# Fitting a Minibinder to the Surface of a UrcA Family Protein

The surface considered here belongs to a UrcA family protein from Janthinobacterium. It is mostly helical, with loops at its edges, and rich in lysine and arginine. These side chains offer a partner both a positively charged tip and a stem of methylene groups that can lie against nonpolar atoms.

Target sequence: MKLVLALLLGLPLLAGAQEKLPADVAKYVENAEMCEHFAGEWDDNDKARQREIIQAIDQSCGAAQRQLKRLHVKYARQPAIKKVIAAHANDAVMSFRIQGKRG

The binder is a largely helical minibinder of 87 residues.

Starting sequence: DEEEAEAELGKAFLKALKEVYSKYPGIEFPVNPEKVTPESIEAVLDQLEPETVANALGGDEEAADAFADEVLEAIAEYLEAEEEAEQ

Co-folded model of the target and the binder:
């Protein structure tokens, strides 16, 4: 009998516990994931859906971008959290422009 | 004379921060840090919640973003300069 499925019993099940996210970082991650999700969701045949996607992009990507700037500074000396922040700075977040706000 | 250099960095930072705050009269500078501490920097960062800043500026989201950018730049520059001085 092969114990191949038992392979997961001996592995470090704590691999996902390396991050203890502060509430503000968790909220940023949520917004960044929402931003990426809606940036990839477009339906040429549904005008109501298109409007929802545009609004969701404006809200989630804008929030994520502002949160990224603040959290990058706040957690600059906490490497584990800094890595989480950087990992969620995806292309959708980084390419979003808040009109007239970048100095 | 490292101690004087760090004191000068702290004074320059606080002056720059107060100048940013003076441009945005709806926002109060957090309690009196005559000396830069981790607590005073955290207090400034906590004040930068986008909705809080925009509300303080009468709903002017463009001004709120400009304020936040200027404050964050000043803090980031200070933290980089302090780290270099400690090496």
């Amino acid at each position: 009998m092969k114990l191949v499925l038992a392979l997961l019993l001996g592995l470090p099940l704590l691999a996902g516990a390396q991050e203890k996210l502060p509430a503000d970082v968790a909220k940023y991650v949520e917004n960044a994931e929402m931003c990426e999700h809606f940036a990839g969701e477009w339906d040429d045949n549904d005008k109501a859906r298109q409007r929802e996607i545009i609004q969701a992009i404006d809200q989630s990507c804008g929030a994520a971008q502002r949160q990224l700037k603040r959290l990058h500074v706040k957690y600059a000396r906490q490497p584990a959290i800094k890595k989480v922040i950087a990992a969620h700075a995806n292309d959708a977040v980084m390419s979003f422009r808040i009109q007239g706000k970048r100095g | 004379d490292e101690e004087e250099a760090e004191a000068e960095l702290g004074k320059a930072f606080l002056k720059a921060l107060k100048e940013v705050y003076s441009k945005y009269p709806g926002i109060e500078f957090p309690v009196n840090p005559e000396k830069v501490t981790p607590e005073s920097i955290e207090a400034v960062l906590d004040q930068l919640e986008p909705e809080t800043v925009a509300n303080a500026l009468g709903g002017d989201e463009e001004a709120a973003d400009a304020f936040a950018d200027e404050v964050l730049e000043a803090i980031a520059e200070y933290l980089e300069a302090e780290e270099e001085a400690e090496q």

All structures and binding outcomes described here are computed predictions, and none comes from an experiment. A script chooses the swaps. Each mutant is built on and compared with the parent, the best design so far, and replaces it only by ranking higher.

## Binder helices 2 and 4 and their surroundings

The first mutant, Asp46Gln + Glu62Ala + Ile75Val, ranks lower than the starting design. Neither binder can be placed reliably on the target, so there are no contacts to compare. The swaps remove two negative charges and shorten a nonpolar side chain. Losing acids could be unhelpful against a basic surface, but no single swap can be blamed.

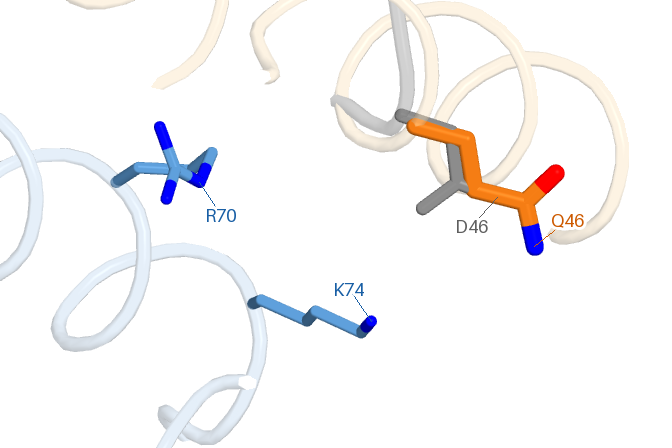
Asp46Gln is shown with target Arg70 and Lys74, with the old side chain in gray, the new one in orange and the target residues in blue. Dashes in these pictures mark polar contacts in a single prediction; the text follows the consensus of the predictions, so the two can differ.

For Glu49Gln + Leu79Ile, the predicted effect is negative. One swap neutralizes an acid in the binder loop after helix 2, and the other moves a branch point closer to the backbone of helix 4. The binding arrangement remains uncertain, so contacts cannot explain the decline.

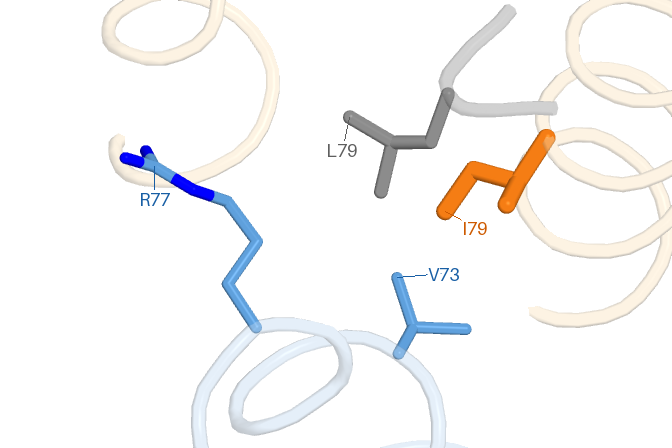
Leu79Ile appears with target Val73 and Arg77.

Leu48Tyr scores below the parent. A larger aromatic side chain with a polar hydroxyl replaces a leucine in binder helix 2. Without a dependable model of the complex, it is unclear whether the difficulty lies at the interface or within the binder's own fold.

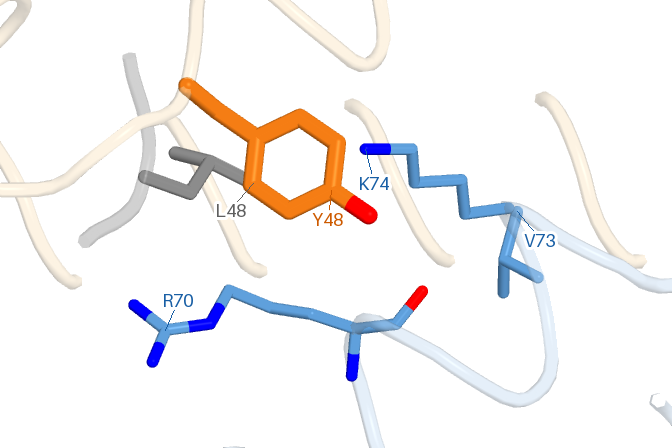
Leu48Tyr is drawn with target Arg70, Val73 and Lys74.

Leu48Lys + Asp69Gln is expected to be a weaker binder than the parent. Its placement is again unresolved. Both swaps make the binder less negative, which may suit a basic target poorly. Losing the leucine could also matter, as the tyrosine mutant suggests.

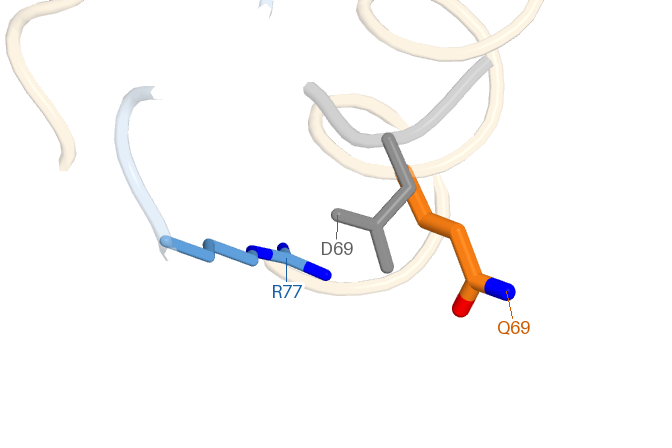
Asp69Gln is shown with target Arg77, with the old binder superimposed on the new pose.

Glu42Thr leaves the ranking essentially unchanged. A small, neutral side chain replaces an acid in binder helix 2, and no clear binding arrangement emerges. Evidently not every lost negative charge carries a penalty. The starting design remains the parent.

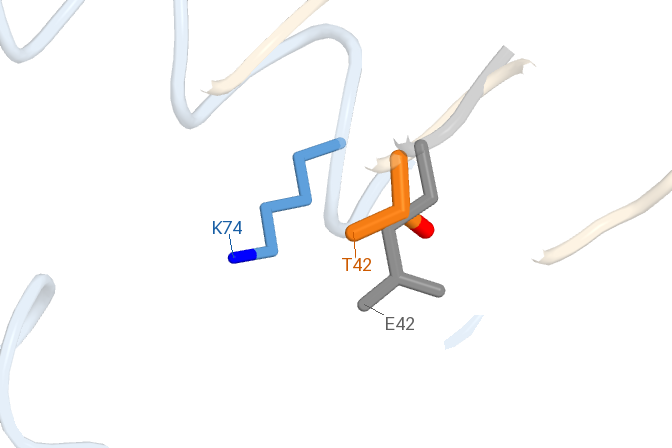
Glu42Thr appears with target Lys74.

## Around target Arg66, Lys69 and Arg70

With Ser22Glu + Pro50Phe, predicted binding is stronger, and the binder now takes a well-defined position on the target. Its Phe50, at the start of helix 3, rests against target Arg66, while its Glu22 in helix 1 makes no lasting contact.

An aromatic ring offers a broad face to an arginine's stem and flat guanidinium group, which makes Phe50 a plausible source of the gain. However, removing proline also frees the backbone, and Glu22 adds negative charge, so the contributions cannot be separated. Both swaps are carried forward.

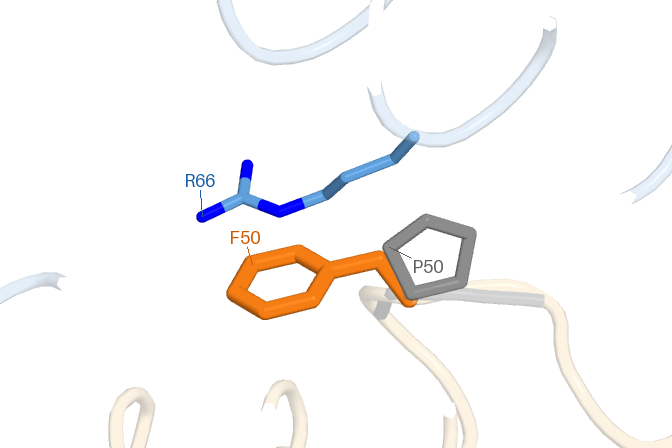
Pro50Phe is shown with target Arg66.

Leu72Ile ranks higher and becomes the parent. In binder helix 4, the old leucine lies against target Lys69, Arg70 and Val73. The isoleucine keeps Lys69 and Arg70 but loses Val73 in this model, while binder Leu45 gains packing against Arg70.

Leucine and isoleucine have the same atoms and differ in where they branch. The improvement therefore probably comes from shape, perhaps by letting helices 2 and 4 settle together around the target arginine. A swap should be judged by its neighbors' contacts as well as its own.

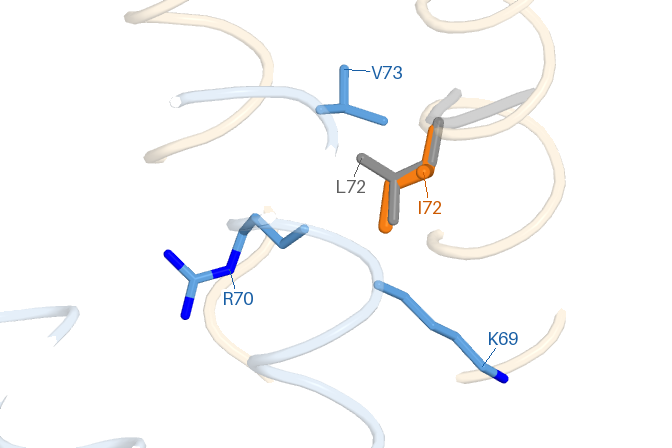
Leu72Ile is drawn with target Lys69, Arg70 and Val73.

Asp69Trp scores far below the parent. Binder Asp69 forms a salt bridge with target Lys69, whereas the tryptophan mutant has no reliable placement at all. A bulky, neutral indole cannot replace that charge pair and may also crowd the interface. Together with the earlier decline of the mutant containing Asp69Gln, this suggests that the position favors an acid. The aspartate stays.

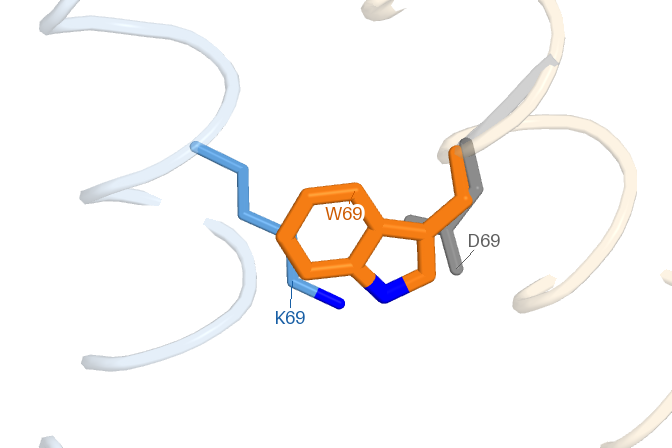
Asp69Trp is shown with target Lys69, with the mutant overlaid on the earlier design's pose.

## Around target Val73 and Lys74

The predicted effect of Phe29Met + Glu42Thr + Ala68Ser is positive, and all three swaps pass into the parent. Binder positions 29, in a loop, and 68, in helix 4, have no persistent target contact before or after. Binder Glu42 packs against target Lys74 and forms a salt bridge with it, while Thr42 only grazes that lysine.

The contacts do not explain this gain, since the visible change is a lost interaction. Glu42Thr alone is neutral in the starting design, although that is a different background. An adjustment within the binder is possible, but the firmer lesson is that this particular salt bridge is dispensable.

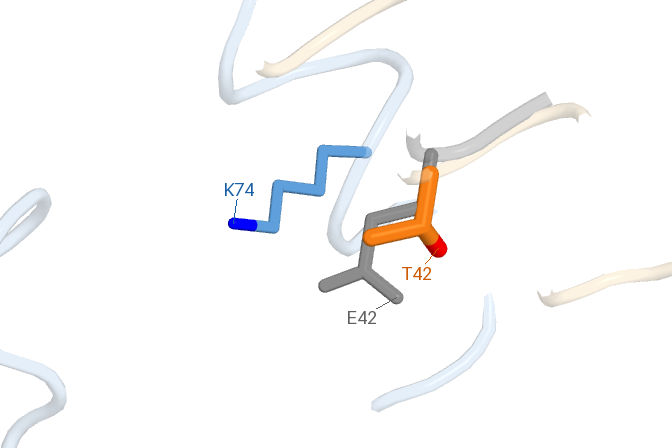
Glu42Thr is drawn with target Lys74.

Leu45Gln gives weaker predicted binding and is set aside. In the parent, Leu45 reaches from helix 2 across target Arg70, Val73 and Lys74. Glutamine retains only the packing against Lys74, and a new contact between binder Ala76 and target Val73 does not make up the difference. The valine and the neighboring basic stems appear to form a nonpolar patch, which a leucine covers better than a polar amide does.

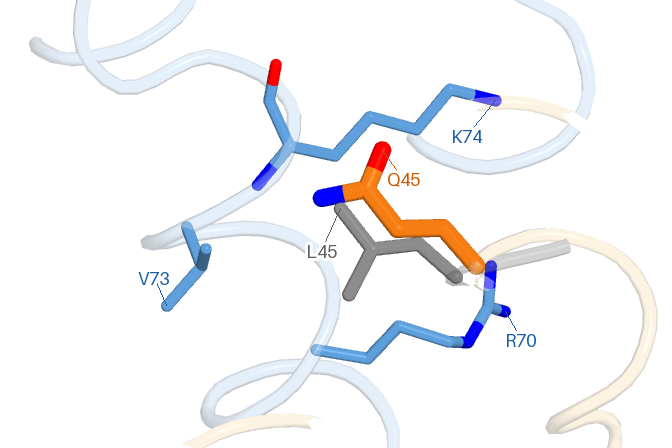
Leu45Gln appears with target Arg70, Val73 and Lys74.

Asp46Glu ranks lower than the parent. Binder Asp46 forms a salt bridge with target Lys74 while sitting near the like charge of target Asp24. Glutamate keeps the bridge and is no longer close to Asp24, and binder Leu48 gains a backbone hydrogen bond with target Arg70.

These changes look favorable, so they do not account for the outcome. The binder also shifts on the target, and one possible reading is that the extra methylene preserves the bridge at a cost to the overall fit. Asp46 is retained.

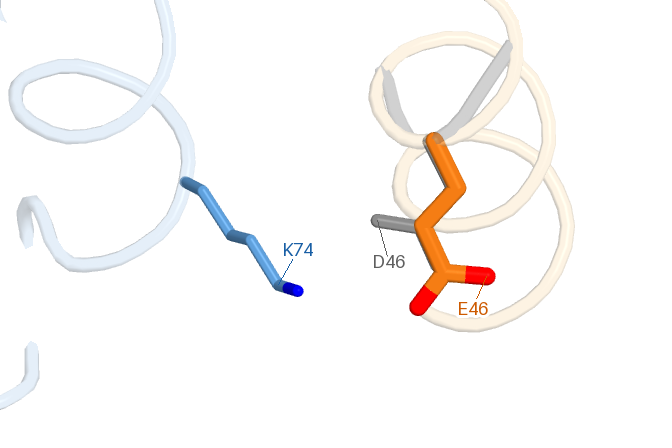
Asp46Glu is shown with target Lys74, with the old binder superimposed on the new pose.

Leu48Asp + Leu79Asp + Glu86Gln is expected to be a much weaker binder. In the parent, Leu48 brushes target Arg70, Leu79 has a backbone hydrogen bond with target Arg77, and Glu86 makes only glancing contact with that same arginine. The mutant can no longer be positioned with confidence.

Its net charge is more negative, so charge complementarity alone is not enough. Aspartate is a poor helix former and is costly to bury, and putting it in place of two helical leucines may disturb the binder's structure. The share due to each swap is unknown.

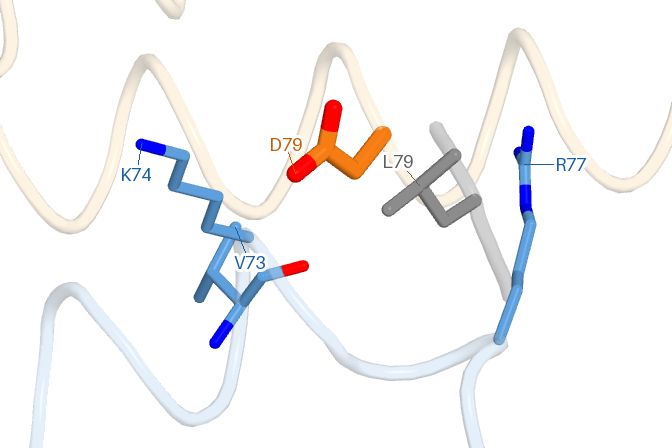
Leu79Asp is drawn with target Val73, Lys74 and Arg77.

Leu45Asp + Ile72Tyr + Leu79Phe has a large negative predicted effect, and the parent stands. In this parent, Leu45 and Ile72 both lie against target Arg70 and Val73, with Leu45 extending to Lys74 and Ile72 to Lys69. Binder Leu79 makes its backbone hydrogen bond with target Arg77. After the swaps, no trustworthy arrangement remains.

Aspartate puts a charge where even glutamine is unfavorable, and the aromatic rings may be too large for their sites. Any of these changes could contribute.

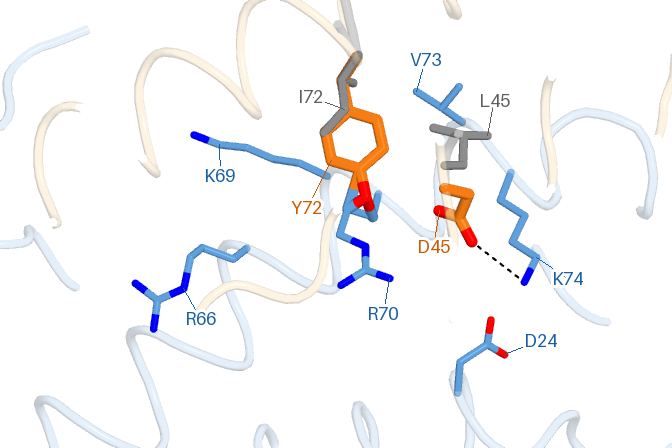
Ile72Tyr and Leu45Asp appear with target Asp24, Arg66, Lys69, Arg70, Val73 and Lys74.

## The ends of binder helix 4

Glu86Gly scores about level with the parent and is not kept. Glu86, next to the binder's C terminus, only skims target Arg77, and glycine has no stable contact. Removing the whole side chain makes little difference, which suggests that this glutamate adds little to the interface.

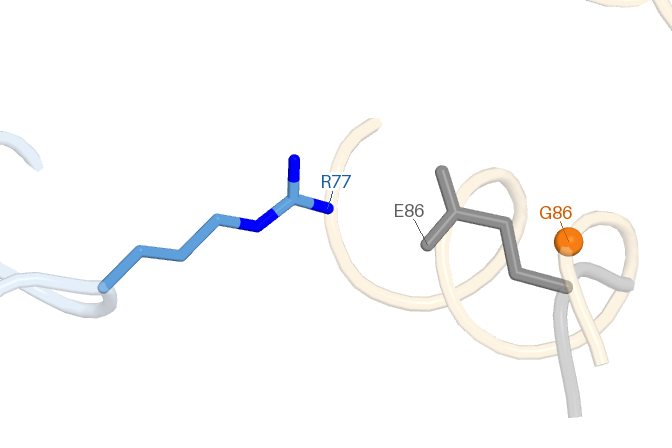
Glu86Gly is shown with target Arg77.

Ala85Val + Glu86Leu scores above the parent, and both swaps are adopted. Binder position 85 has no sustained target contact in either form, and Leu86 gives up the glutamate's faint contact with target Arg77. The new interaction lies about two turns back along the helix, where binder Leu79 now packs against Arg77.

Because glycine at position 86 is neutral in effect, removing the acid is unlikely to be the whole explanation. The two nonpolar residues may instead alter how the end of the helix sits, helping Leu79 indirectly.

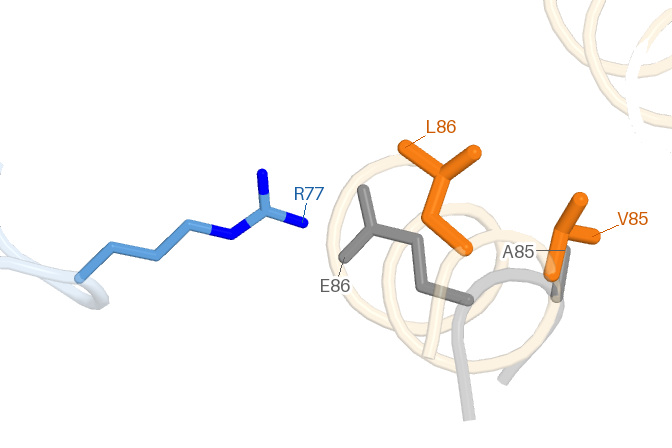
Glu86Leu and Ala85Val are drawn with target Arg77.

With Glu62Asp + Glu84Ala, predicted binding is about the same, so the parent is kept. Binder Glu62 has no regular partner on the target, whereas Asp62 forms a salt bridge with target Arg102. Binder position 84 makes no consistent contact either way. Arg102 lies near the end of the target chain, where an exposed charge pair may be worth little, although opposing effects of the two swaps cannot be excluded.

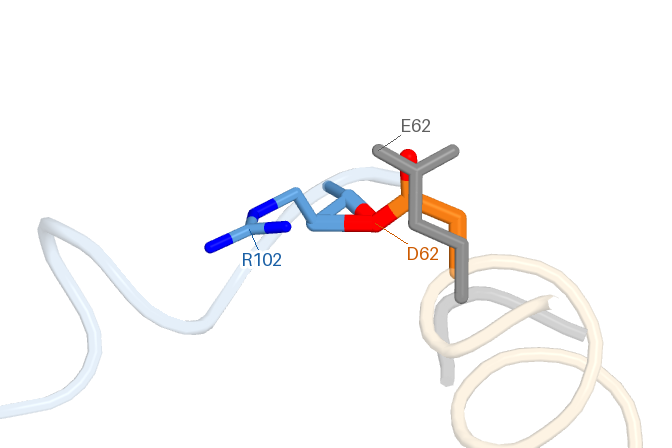
Glu62Asp appears with target Arg102.

## The interface as a whole

The best design carries Ser22Glu + Phe29Met + Glu42Thr + Pro50Phe + Ala68Ser + Leu72Ile + Ala85Val + Glu86Leu. It ranks far higher than the starting design, and its interface is predicted with confidence.

Final sequence: DEEEAEAELGKAFLKALKEVYEKYPGIEMPVNPEKVTPESITAVLDQLEFETVANALGGDEEAADAFSDEVIEAIAEYLEAEEEVLQ

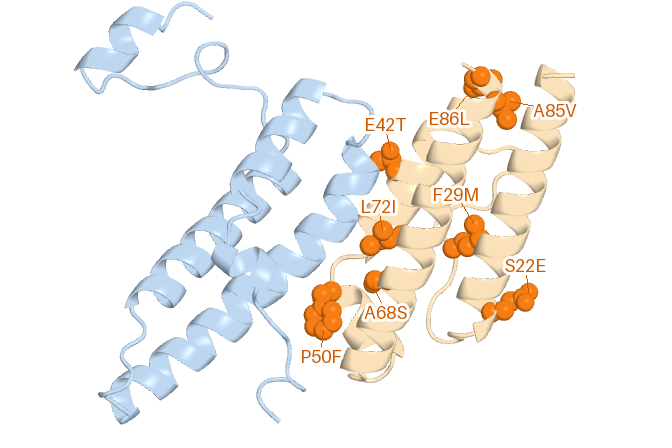
The final complex is shown with the target in pale blue, the binder in pale orange and the side chains that differ from the start as orange spheres.

The predictions favor an aliphatic center over target Val73 and the stems of the surrounding basic residues. Binder Leu45 covers target Arg70, Val73 and Lys74, while binder Ile72 covers Lys69, Arg70 and Val73. Single swaps support leucine over glutamine at position 45 and isoleucine over leucine at position 72. The packing extends through binder Ile75, Leu79 and Phe50, which meet target Val73, Arg77 and Arg66 respectively, although none of these is tested alone.

Around that center, the models favor acids placed to meet particular positive charges. Binder Asp46 pairs with target Lys74, and likewise Glu49 with Arg70, Glu61 with Lys101, Asp65 with Arg66, Asp69 with Lys69, and Glu82 with Arg77. The most direct evidence is for the aspartates at positions 46 and 69, and at 46 even glutamate ranks lower.

The predictions argue against polar residues at binder position 45, a bulky neutral ring at 69, replacement of Leu48, and combinations that put aspartates or large aromatics in place of the packing aliphatic residues. Extra negative charge or another peripheral salt bridge does not by itself ensure a higher rank. What they favor is a closely fitted nonpolar center bordered by acids of suitable reach.